Q: The target is selenide, water dikinase from Rhodobacterales: MSPRPQLVLIGGGHAHALVLREQPLPSGLSVTLIDPSPKAAYSGMLPGFIAGHYPRAALEIDLARLATAAGARLVTGRAEGIDRARRHVLVAGQAPVPYDILSLDIGITSDLPDLAGFADHAVPAKPLGHFADRWAGFLAGVAAGRSVPRVAVIGAGVAGVELALAARYRLAQNGAAPEVTLIDAADEILRELRPGARAALLAAIGRAGIALRTGGRIARIGPEGVTLATGETIPAAFVIGAAGARPQGWLVETGLGLTDGFVTVDRTLRSVSDPRIFAAGDCAHLSHAPRPKAGVFAVREAPILRQNLIAALTAGRLRAYRPQRHYLKLVSMGEKRAAADRLALRIEGRWVWRWKDRIDRGFMRRFHDLPPAGRP

The starting design is a 70-residue minibinder: DDLSDFDENDRRVRRIMLLILEAEYEDFKDFDDFDKDRFERLYDKIKNTDDDDLRDVVFEFIDFITDLEY

Where do they meet?

A: All structures and binding outcomes here are computed, not measured. The binder's first and third helices cover a hydrophobic target patch around Trp351, Trp355 and Ile359. Its acidic residues pair with the surrounding target arginines Arg300, Arg342 and Arg358.

Q: Binder Asp5, in the first helix, rests against target Arg350. Is it true that D5E binds more poorly than the starting baseline?

A: No, predicted binding is comparable, so the baseline stays. Glu5 adds salt bridges to target Arg350 and Arg354, but exposure to water may make them worth little.

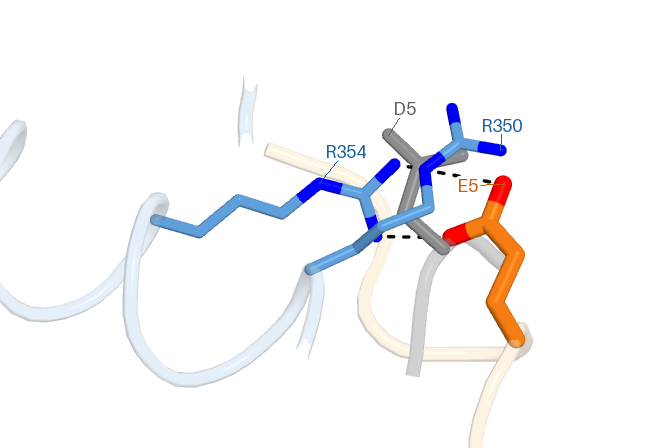
D5E beside target Arg350 and Arg354, with the old side chain gray, the new one orange and target residues blue. Throughout, dashed lines are the polar contacts of just the one model drawn; the text goes by what most predictions agree on, which may be fewer bonds.

Q: In the same helix, Arg12 only grazes target Arg346. Does R12A make a better binder?

A: No, the designs are predicted to be on par, and Arg12 stays. Alanine makes no lasting contact, and binder Tyr70 loses its backbone hydrogen bond to target Arg366, apparently at little cost.

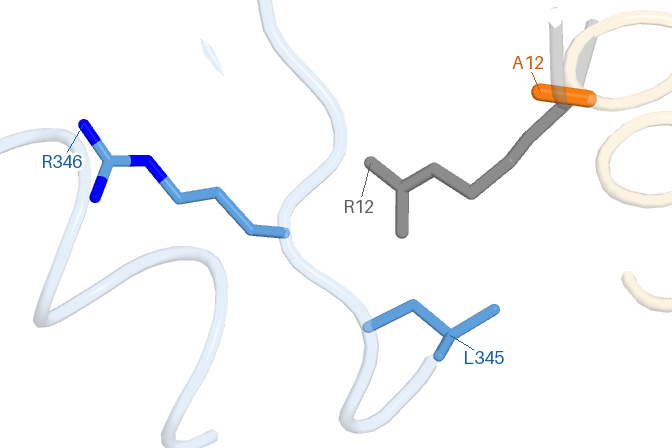
R12A with target Leu345 and Arg346.

Q: The binder's loop residue Phe31 lies against target Arg322 and Gln324. Is F31P a help, a hindrance or neither?

A: A predicted hindrance, so it is dropped. Pro31 has no steady contact. Binder Glu69 gains a hydrogen bond to target Gln324, while Tyr70 loses its bond to target Arg366. Proline's rigid backbone may suit this loop poorly.

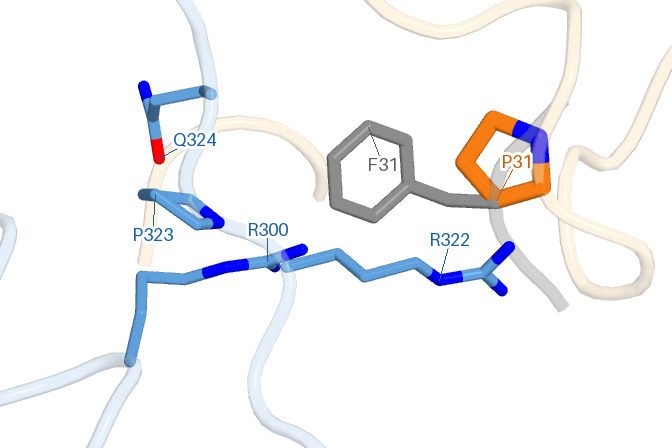
F31P with target Arg300, Arg322 and Gln324.

Q: Asp27, in the binder's first helix, touches and hydrogen-bonds to target His326 and forms a salt bridge with Arg342. Does D27E weaken binding?

A: No, it is expected to match the baseline, which stands. Glu27 gives up the salt bridge but lies along target Gln324 to His326, adding hydrogen bonds to the backbone there. The trade seems even.

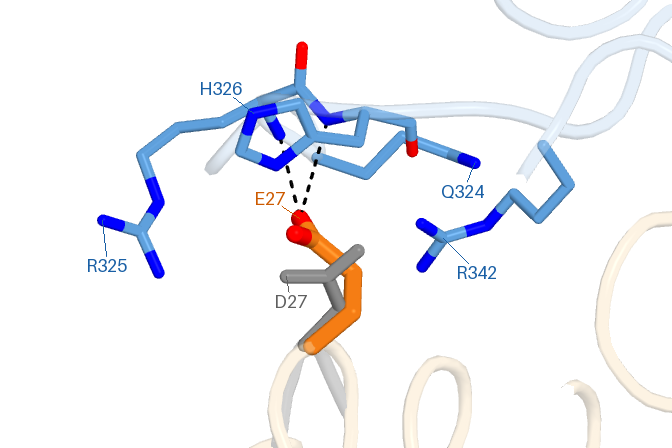
D27E with target Gln324, Arg325, His326 and Arg342.

Q: The binder's terminal Tyr70 sits on target Val296 and Ile359, its backbone bonded to Arg366. Is Y70D better than the baseline?

A: No, it is modelled as a poorer binder, so tyrosine stays. Asp70 forms a salt bridge with target Arg366 but loses the hydrophobic contacts, which a charge pair probably cannot replace.

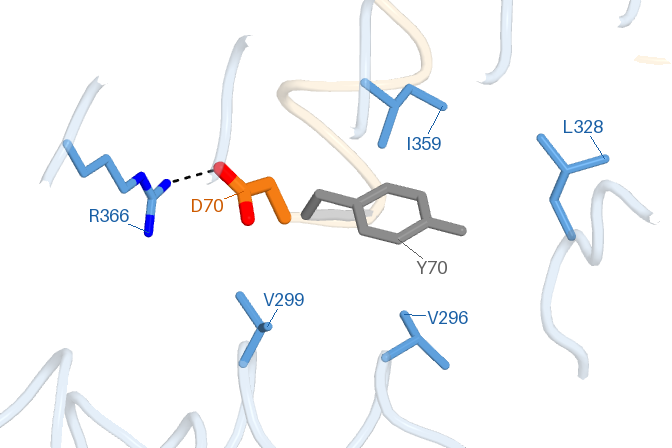
Y70D with target Val296, Ile359 and Arg366.

Q: Thr66, in the binder's third helix, touches target Ile359. What is the verdict on T66F?

A: A predicted help, and this design becomes the baseline. Phe66 keeps that contact and reaches target Gly362, Phe363 and Arg366. The ring likely covers surface that the small, polar threonine leaves open.

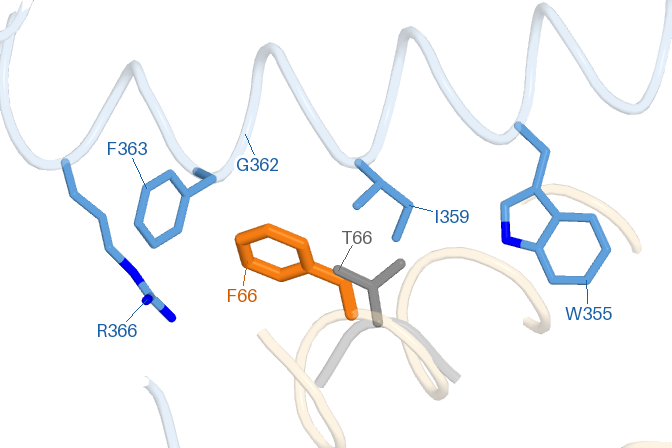
T66F with target Ile359, Gly362, Phe363 and Arg366.

Q: Leu19, in the binder's first helix, leans on target Leu343. My colleague expects L19G to bind more poorly. Is that so?

A: No, computed binding is similar, and the baseline is unchanged. Gly19 just brushes Leu343, binder Ile20 picks up target Arg342, and Phe66 loses touch with target Arg366. The leucine contact appears dispensable.

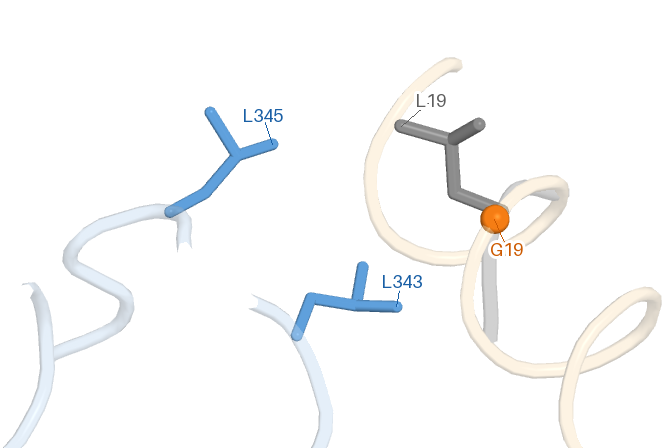
L19G with target Leu343 and Leu345.

Q: Binder Leu3, in a loop, scarcely reaches target Arg354. Does L3R improve on the baseline?

A: No, the predictions put them level, so Leu3 remains. Arg3 finds no stable partner, and there was probably little to lose.

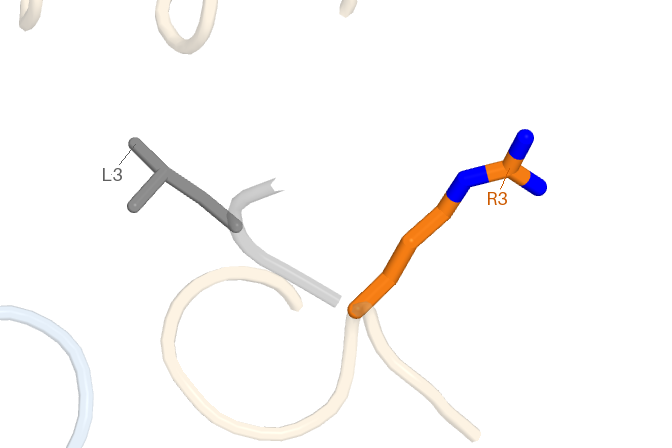
L3R, with the old binder laid onto the new pose and no target residue near enough to draw.

Q: In the binder's first helix, Asp10 has no steady target contact and Arg15 skims target Leu345. Do D10I and R15M together help, hinder or neither?

A: They help in the prediction, and both enter the baseline. Ile10 still has no steady contact and Met15 only skims Leu345, so local contacts don't explain it. Elsewhere, binder Leu3 meets target Trp351, while binder Asp5 touches target Gly349 and hydrogen-bonds to the Arg350 backbone. This end of the binder may settle differently, but neither swap can be credited alone.

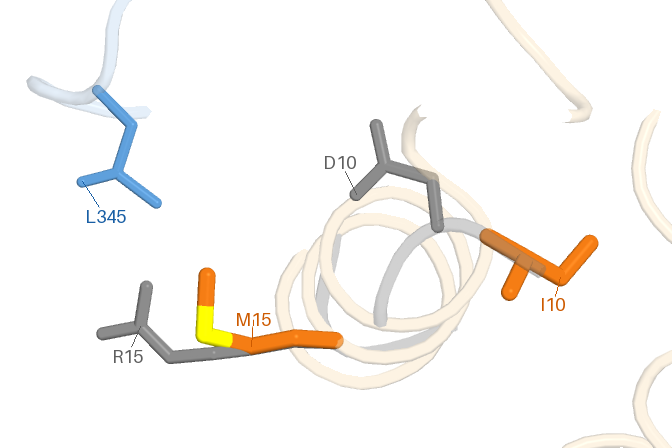
D10I and R15M with target Leu345.

Q: Binder Phe31 contacts target Arg322 and Gln324, and its loop neighbour Asp33 pairs with target Arg300. Is a design with F31Y and D33W weaker?

A: No, modelled binding is comparable, and neither swap is kept. Tyr31 hydrogen-bonds to the target backbone from Arg322 to Gln324, and Trp33 lies against Arg300. That arginine loses the salt bridge and its contacts with binder Phe28 and Leu68, so gains and losses may cancel.

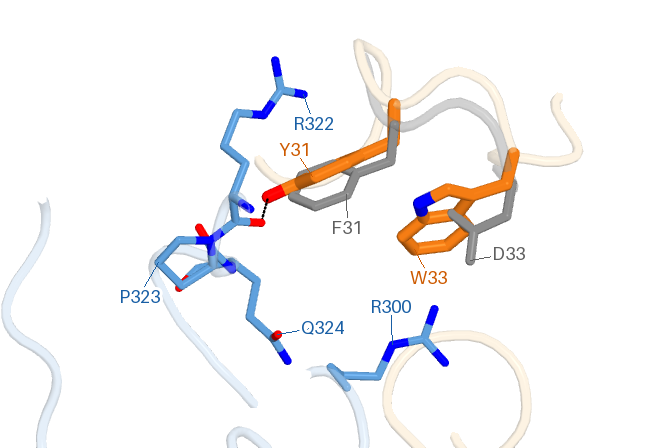
F31Y and D33W with target Arg300, Arg322, Pro323 and Gln324.

Q: Ala23, in the binder's first helix, hydrogen-bonds through its backbone to target Arg342. Is A23G the better binder?

A: No, they are computed to be on par, so alanine stays. Gly23 keeps the bond, which needs no side chain, and that probably explains the tolerance.

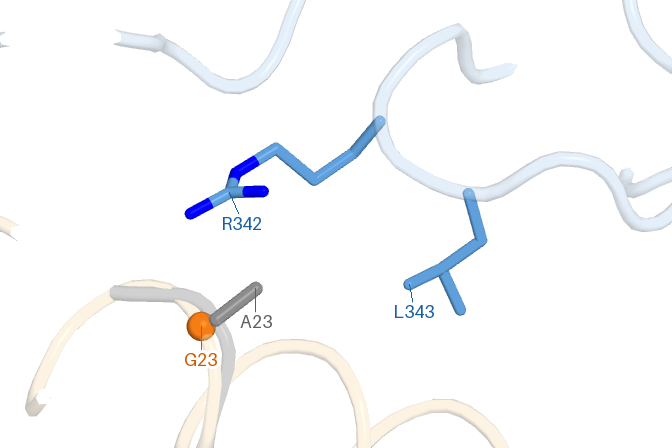
A23G with target Arg342 and Leu343.

Q: F31R replaces the binder ring lying against target Arg322 and Gln324. Help, hindrance or neither?

A: Neither, by prediction, and Phe31 stays. Arg31 loses those contacts and sits near the like-charged target Arg300, while binder Ile65 and Tyr70 gain contacts with target Leu328 and Val299, respectively. This suggests that proline's problem is more its backbone than the missing ring, although the baselines differ.

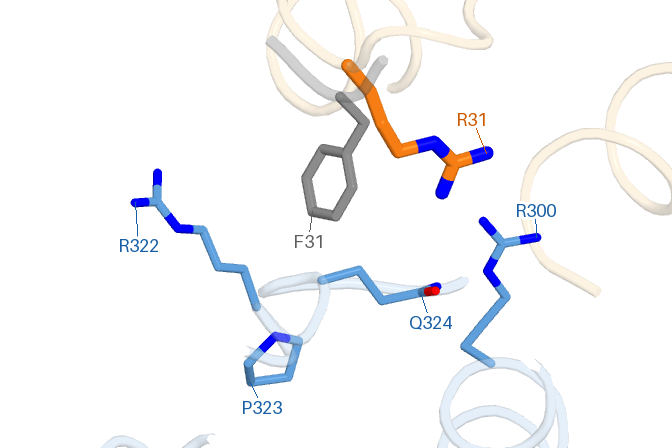
F31R with target Arg300, Arg322 and Gln324.

Q: Val58, in the binder's third helix, makes no lasting target contact. Does V58F bind more poorly than the baseline?

A: No, it is predicted to bind more strongly and becomes the baseline. Phe58 reaches target Trp351 and Trp355, plausibly filling space that valine cannot. Binder Phe59 also gains target Arg354, while Leu19 parts from target Leu343.

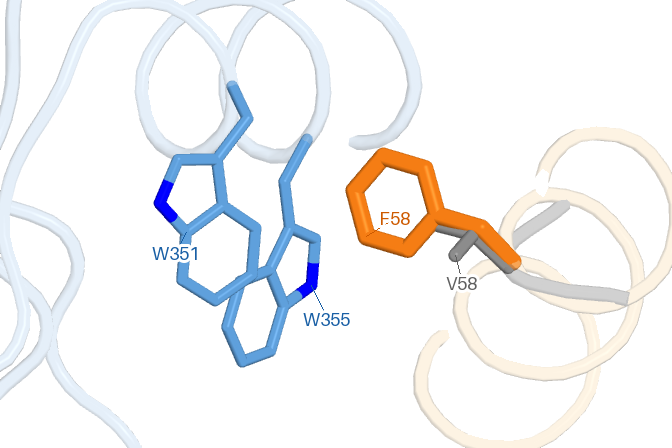
V58F with target Trp351 and Trp355.

Q: Which design ranks best overall?

A: The one carrying D10I, R15M, V58F and T66F, which is predicted to bind far better than the start, with a confidently modelled interface. Its sequence is: DDLSDFDENIRRVRMIMLLILEAEYEDFKDFDDFDKDRFERLYDKIKNTDDDDLRDVFFEFIDFIFDLEY

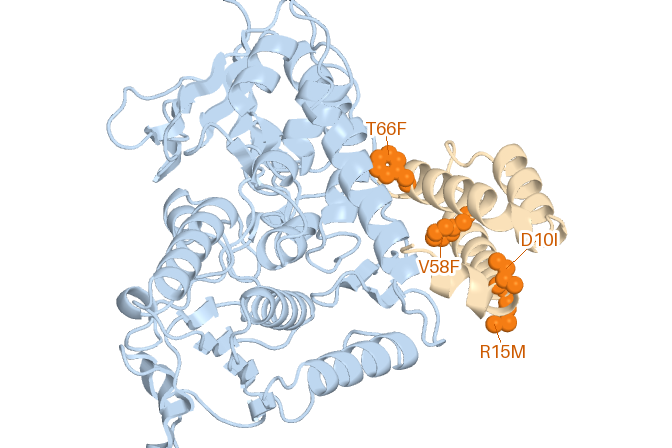
The final complex, with the target pale blue, the binder pale orange and side chains that differ from the start as orange spheres.

Q: What does this target want from a binder?

A: The predictions favor large aromatic side chains on the binder's third helix: Phe58 against target Trp351 and Trp355, and Phe66 against Ile359 and Phe363. Binder Phe6, Ile16, Ile20, Phe61, Ile62 and Tyr70 extend that hydrophobic face. Around it, acidic Glu24, Asp27, Asp33 and Asp63 meet the target's arginines. Binder Ile10 and Met15 are favored as a pair, despite little direct contact.

The predictions argue against proline at binder position 31 and against trading Tyr70 for aspartate. Extra salt bridges or hydrogen bonds at the rim bring no clear computed gain.